# Mutating a minibinder against peptide-methionine (R)-S-oxide reductase

The target was peptide-methionine (R)-S-oxide reductase.

Target sequence: MNKEIYKNNWEKGVYKCSKCKHPLFKSDDKFDSGTRWPSFRKSVKEGVATKQDTSFFMVRTELLCKKCKQHLGHVFDDGKIVGDKHPEAGKRFCILSSALKFESKGGKSGKK

Starting binder sequence: MERIVNVKINYDEMSQKLYINITDKGISKNEEKRVKNFSFEKDKKIAYDFLYKSLKKFRGIKESDIVSIESKPVKKNEKYPYVQSLPLKVTVKN

Predicted starting complex, target first:
Amino acid sequence: MNKEIYKNNWEKGVYKCSKCKHPLFKSDDKFDSGTRWPSFRKSVKEGVATKQDTSFFMVRTELLCKKCKQHLGHVFDDGKIVGDKHPEAGKRFCILSSALKFESKGGKSGKK
Amino acid sequence: MERIVNVKINYDEMSQKLYINITDKGISKNEEKRVKNFSFEKDKKIAYDFLYKSLKKFRGIKESDIVSIESKPVKKNEKYPYVQSLPLKVTVKN
Repeated sequence: MNKEIYKNNWEKGVYKCSKCKHPLFKSDDKFDSGTRWPSFRKSVKEGVATKQDTSFFMVRTELLCKKCKQHLGHVFDDGKIVGDKHPEAGKRFCILSSALKFESKGGKSGKK
Repeated sequence: MERIVNVKINYDEMSQKLYINITDKGISKNEEKRVKNFSFEKDKKIAYDFLYKSLKKFRGIKESDIVSIESKPVKKNEKYPYVQSLPLKVTVKN
């Protein structure tokens, strides 16, 4: 059972691909979707690719790291319905924490 | 004379949607419905209401046309464990 360690992470910083460290999401775009997963209203520019997923008669849009193609999760168009109040609300990027590595703002290795 | 209509209902916790596939005489139809925080254990009525509406909409099958509904145990999807499936076999009058 995977632990969703970033569900309740509200620190400022950047979420990078856990495999290749490609930048994927910023903390400023994170919102509480009421689901178990960290959710974002948009990705960084050139961060993700999309692929249609029709498995098991469910039509969904899969998200992949644009650089290494790691599976990240799925994107939905229900951001406003699930409670995103931001003026740019619309999409909900629903992401597995295991696909992410968070890097805090100002938090490169030199912060010690 | 009776026939079997095969039904599968999935709940995807990520999408917060119920999905239904109905296969009758080799013809399939898929529908979906948003249901927040659904559970097959607690919300069986919602799942069956969705089934009845979908059967009527797709094939004109009314509740009075249904002879029996047999369900298999709810099971988790192997690839997507946040997806649960309820397979159903619906016997209807011809």

All structures and outcomes came from computational prediction and scoring of the interface, and none was checked by experiment.

## p.Asp12Ile and p.Glu13Trp

Combining p.Asp12Ile in strand 1 with p.Glu13Trp in the following loop gave a variant far inferior by the score to the starting design, which remained the incumbent. Binder Asp12 and Glu13 had formed salt bridges with target Arg60 and Arg36, respectively. With hydrophobic replacements, the binder could not be placed reliably. Lost charge pairing was a plausible cause, though neither mutation was tested alone.

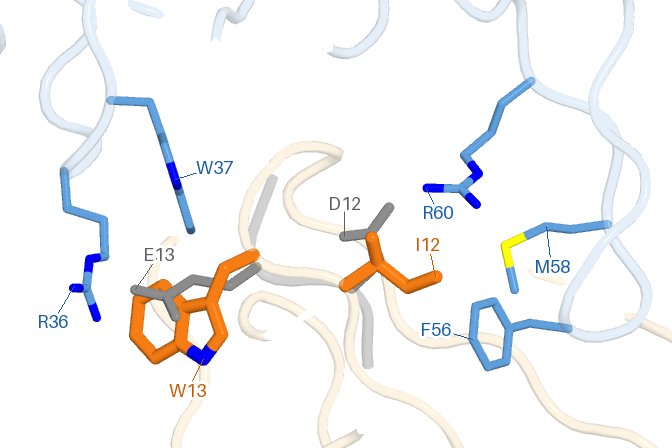
Mutations p.Asp12Ile and p.Glu13Trp, with old side chains in gray, new ones in orange, and target Arg36, Trp37 and Arg60 in blue. These views use one predicted model apiece and draw its polar contacts as dashes; the discussion ignores those that don't recur across predictions.

## p.Ser15Phe

The loop mutation p.Ser15Phe left the score essentially unchanged and was not kept. Like serine, the aromatic ring lay against target Phe76. Binder Pro81 gained contact with target Leu96 while binder Glu13 lost its packing against target Arg36, among shifts that may have cancelled out.

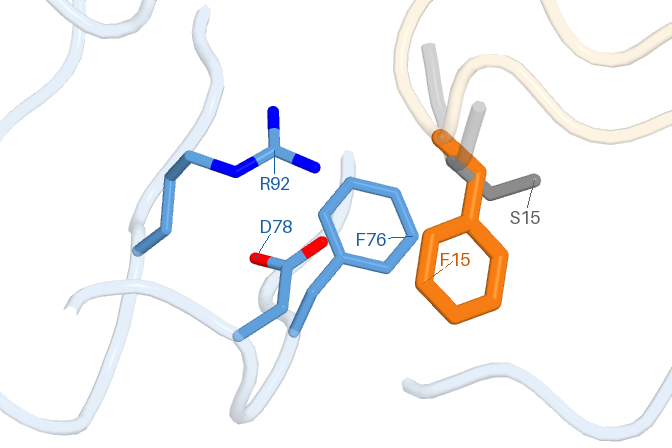
Mutation p.Ser15Phe with target Phe76, Asp78 and Arg92.

## p.Ser15Val

At the same position, p.Ser15Val was inferior to the incumbent by the score. Valine still met target Phe76, but binder Arg34 lost its salt bridge to target Asp78. New packing elsewhere, against target Phe56 and Leu96, apparently did not compensate.

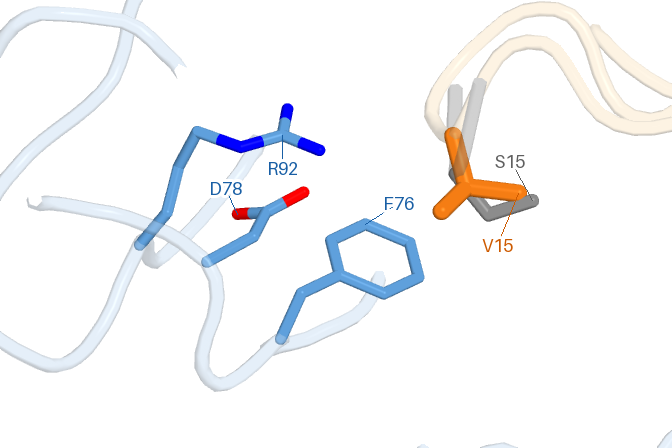
Mutation p.Ser15Val with target Phe76, Asp78 and Arg92.

## p.Lys8His

In strand 1, p.Lys8His proved superior by the score, and this variant became the incumbent. Both side chains rested against target Phe57, while nearby binder Asn10 switched from target Phe57 to Phe56. Histidine's flat ring may have suited this aromatic patch, or the benefit may have come from its neighbor's shift.

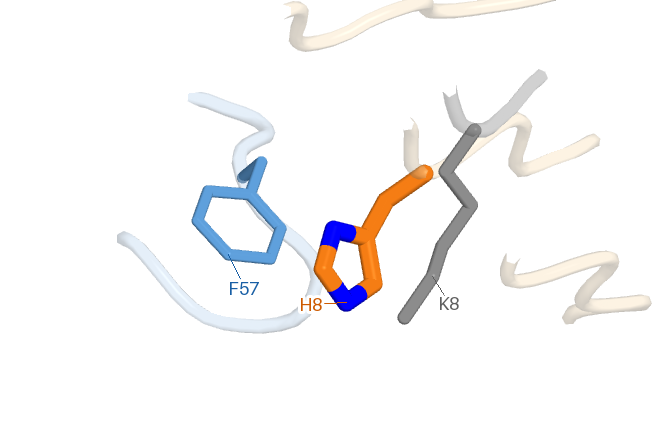
Mutation p.Lys8His beside target Phe57.

## p.Ser15Phe alongside His8

Repeated on the new incumbent, p.Ser15Phe was far inferior by the score. Contact with target Phe76 persisted, binder Arg34 lost target Ile81, and binder Tyr80 and Tyr82 added packing. These small shifts did not explain so large a drop. A mutation tolerated in one sequence had become costly in a nearly identical one.

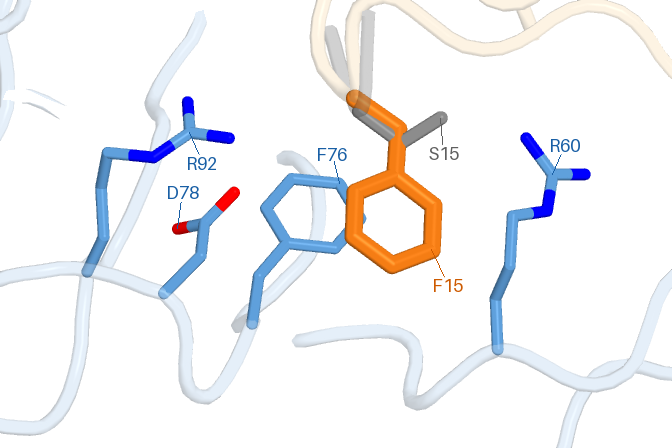
Mutation p.Ser15Phe with target Arg60, Phe76, Asp78 and Arg92.

## p.Asn21Phe and p.Pro81Asn

Together, p.Asn21Phe in strand 2 and p.Pro81Asn in a loop scored about level with the incumbent and were dropped. Phenylalanine met target Phe57 as asparagine had, and neither residue at binder position 81 engaged the target consistently. Binder Lys79 traded its salt bridge with target Glu62 for contact with target Phe56.

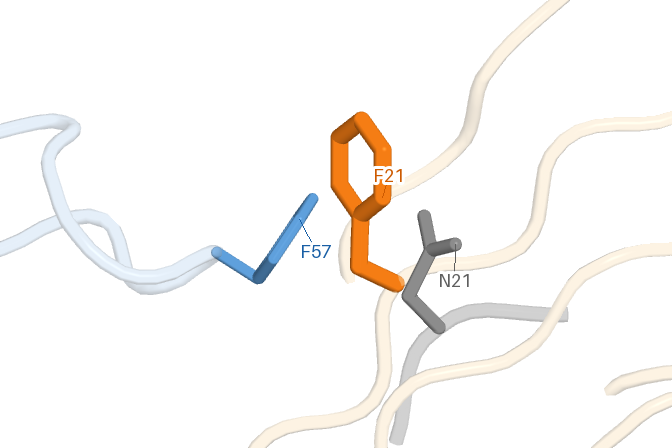
Mutation p.Asn21Phe beside target Phe57.

## p.Met14Trp

The score placed the loop mutation p.Met14Trp far below the incumbent. Methionine had nestled among target Trp37, Phe76, Cys94 and Leu96, with a backbone hydrogen bond to target Arg92. Tryptophan kept these and also reached target Gly73 and His74. However, binder Tyr80 lost target Asp53 and His74, and binder Lys79 lost its salt bridge, suggesting that the bulky ring crowded a second binder loop.

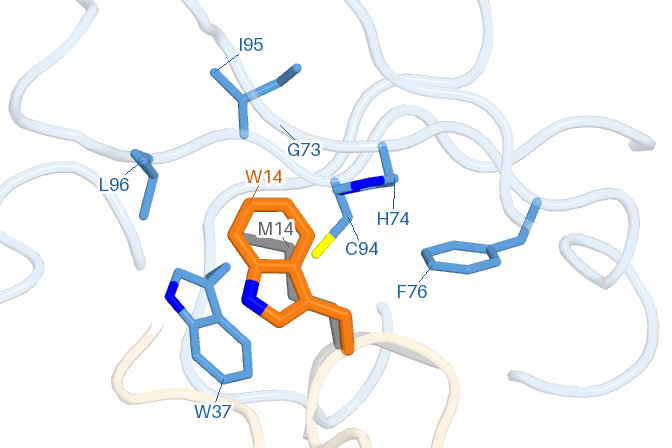
Mutation p.Met14Trp among target Trp37, His74, Phe76, Cys94 and Leu96.

## p.Asp12Glu

Lengthening a strand 1 side chain with p.Asp12Glu produced an inferior variant by the score. Glutamate preserved the salt bridge to target Arg60 and the packing against target Met58, although binder Arg34 lost target Ile81. Charge alone seemed insufficient, and the shorter aspartate may have fitted the spacing better.

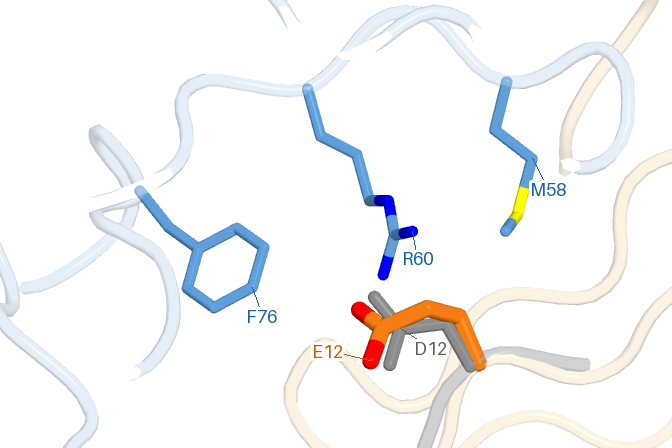
Mutation p.Asp12Glu with target Met58, Arg60 and Phe76.

## p.Tyr80Thr and p.Val83Met

The variant carrying p.Tyr80Thr in a loop and p.Val83Met in strand 5 was inferior by the score. Tyrosine had hydrogen-bonded to target Asp53 and lain against target Phe56, His71 and His74, whereas threonine only grazed Phe56. Methionine retained valine's contacts with target Phe56 and Met58. Losing the tyrosine's reach looked the likelier cause, but it was not isolated.

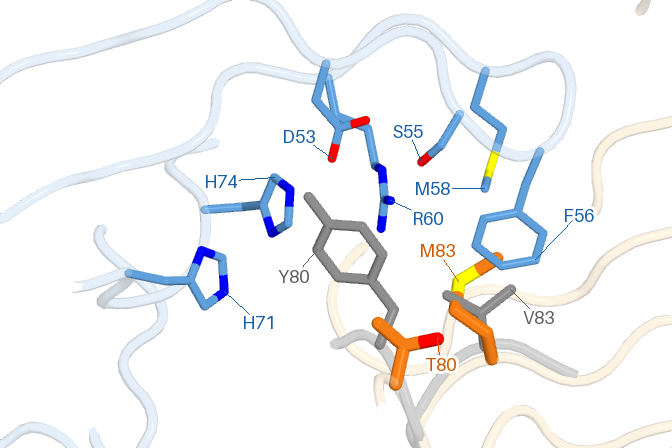
Mutations p.Tyr80Thr and p.Val83Met with target Asp53, Phe56, Met58, His71 and His74.

## p.His8Arg

Back in strand 1, p.His8Arg made no appreciable difference to the score, so histidine stayed. Arginine maintained contact with target Phe57, though binder Asn10 lost target Phe56 and binder Lys79 lost its salt bridge. Unlike lysine, both arginine and histidine offer a flat group to an aromatic ring, which might explain their similar results better than Asn10's position does.

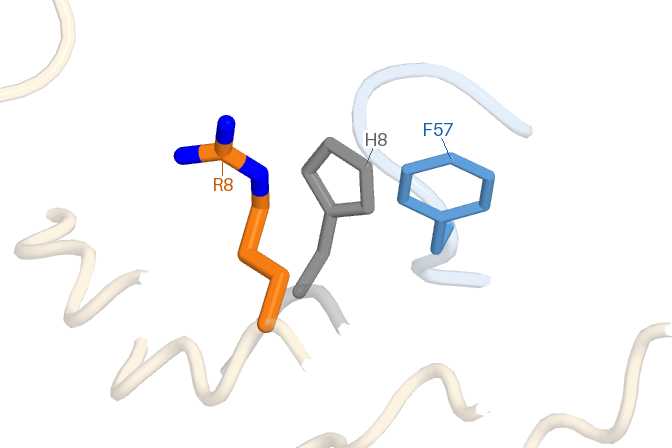
Mutation p.His8Arg beside target Phe57.

## p.Ser15Glu

By the score, the loop mutation p.Ser15Glu was inferior to the incumbent. Glutamate kept serine's contact with target Phe76 but formed no salt bridge. Binder Tyr80 gained a hydrogen bond to target Glu62, while binder Arg34 lost target Ile81. Every setback at position 15 thus coincided with a lost Arg34 contact, possibly an indirect cost of a larger side chain.

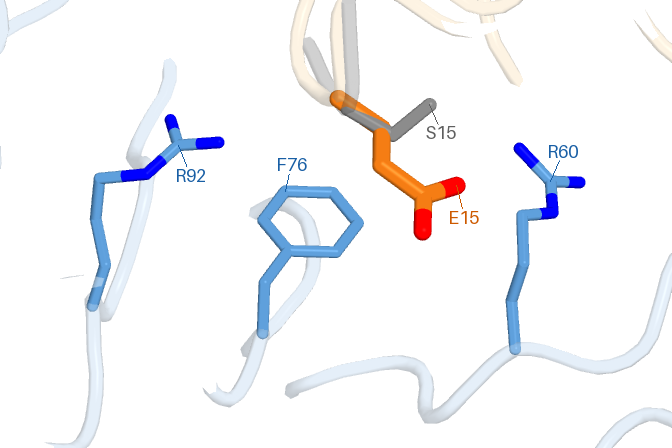
Mutation p.Ser15Glu with target Arg60, Phe76 and Arg92.

## p.Gln16His

With p.Gln16His in strand 2, the variant roughly tied the incumbent and was set aside. Glutamine had leaned on target Thr35, whereas histidine only brushed it and target Gly34, suggesting that close packing mattered little here. Binder Arg34 again lost target Ile81, so that loss alone could not explain the earlier setbacks.

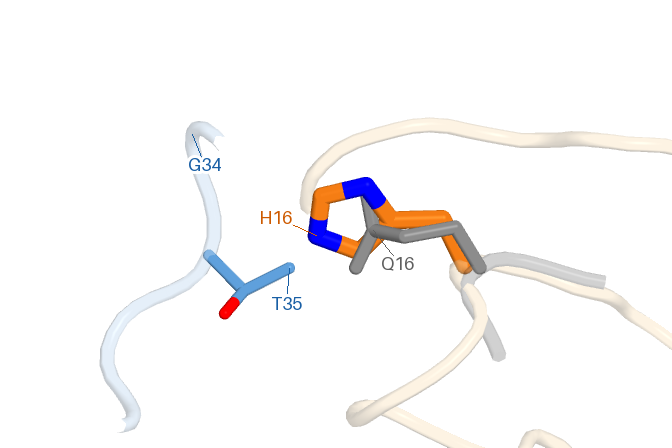
Mutation p.Gln16His with target Gly34 and Thr35.

## p.Asn21Leu and p.Arg34Met

Pairing p.Asn21Leu in strand 2 with p.Arg34Met in strand 3 was far inferior by the score. Leucine kept asparagine's contact with target Phe57, but binder His8 lost its hold on that ring. Methionine gave up arginine's salt bridge to target Asp78 and its contact with target Ile81. Either disturbance could have contributed.

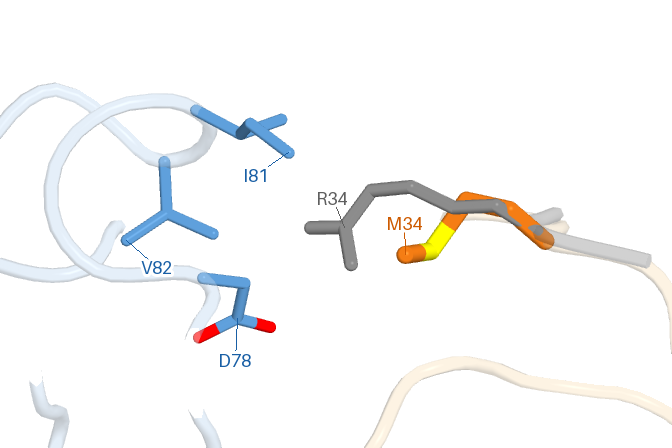
Mutation p.Arg34Met with target Asp78, Ile81 and Val82.

## p.Asn30Thr and p.Arg34Lys

The strand 3 mutations p.Asn30Thr and p.Arg34Lys together scored on a par with the incumbent, which stayed. Threonine, like asparagine, only skimmed target Phe57. Lysine made just a marginal contact with target Asp78, so arginine's salt bridge appeared dispensable here. The retained positive charge, or new packing against target Phe56, His74 and Leu96, may have cushioned the loss.

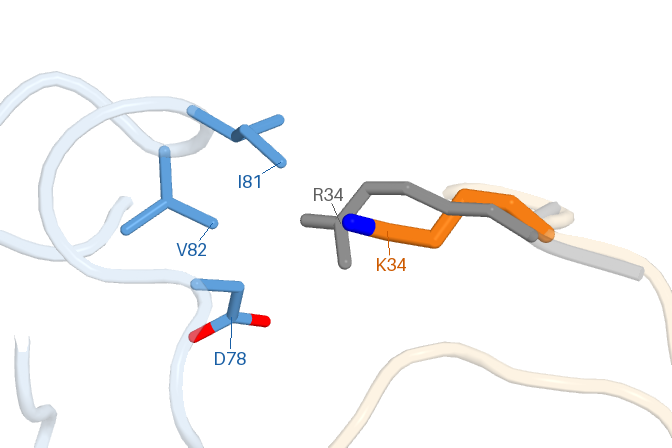
Mutation p.Arg34Lys with target Asp78, Ile81 and Val82.

## p.Asn30Glu and p.Pro87Ala

Introducing p.Asn30Glu in strand 3 and p.Pro87Ala in strand 5 gave a variant superior by the score, and both were carried into the new incumbent. Binder position 30 went from grazing target Phe57 to having no consistent contact, and position 87 had none before or after. The contacts did not explain the gain, and neither mutation could be credited alone.

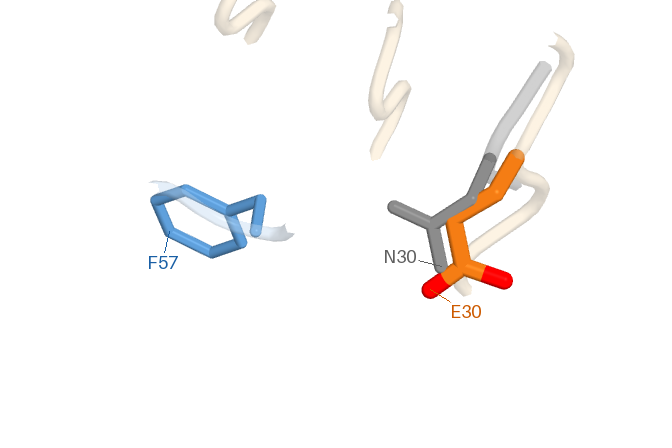
Mutation p.Asn30Glu with target Phe57.

## p.Asp12Ser

Against that incumbent, p.Asp12Ser in strand 1 was far inferior by the score. Serine still touched target Met58 but offered target Arg60 only a hydrogen bond in place of a salt bridge, and binder Gln16 lost target Thr35. Together with the glutamate result, this suggested that both charge and length mattered.

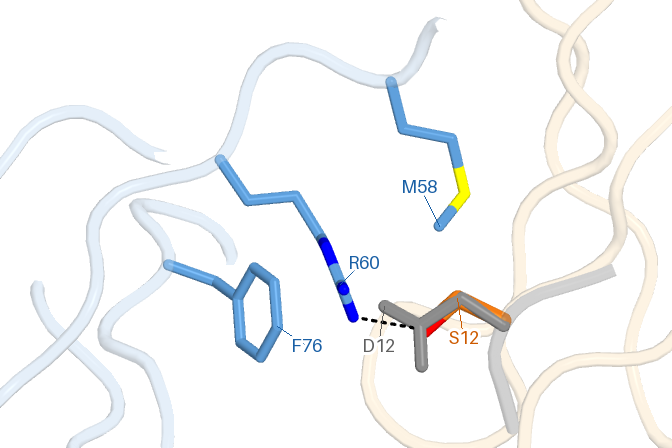
Mutation p.Asp12Ser with target Met58, Arg60 and Phe76.

## The resulting design

The best design carried p.Lys8His, p.Asn30Glu and p.Pro87Ala. It was far superior to the start by the score, and its interface was predicted with confidence.

Final binder sequence: MERIVNVHINYDEMSQKLYINITDKGISKEEEKRVKNFSFEKDKKIAYDFLYKSLKKFRGIKESDIVSIESKPVKKNEKYPYVQSLALKVTVKN

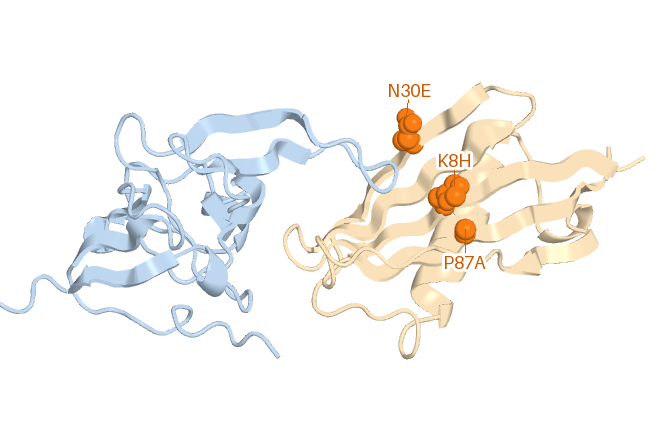
The final complex, with the target in pale blue, the binder in pale orange and the mutated side chains as orange spheres.

## What the predictions favored

The predictions favored a short acid at binder position 12, facing target Arg60, and a flexible methionine at 14, among target Trp37, Phe76, Cys94 and Leu96. At binder position 8, a flat histidine or arginine group suited target Phe57. Paired mutations gave less direct support for acidic binder Glu13 opposite target Arg36, aromatic binder Tyr80 hydrogen-bonding to target Asp53, and a positive side chain at binder position 34 near target Asp78. Binder Glu30 and Ala87 were favored as a pair despite lacking steady contacts.

For predicted binding, the changes to avoid were neutralizing or lengthening binder Asp12, placing tryptophan at 14, and enlarging Ser15, which never helped. Extra contacts from a larger side chain did not ensure a better design, particularly when others were lost elsewhere.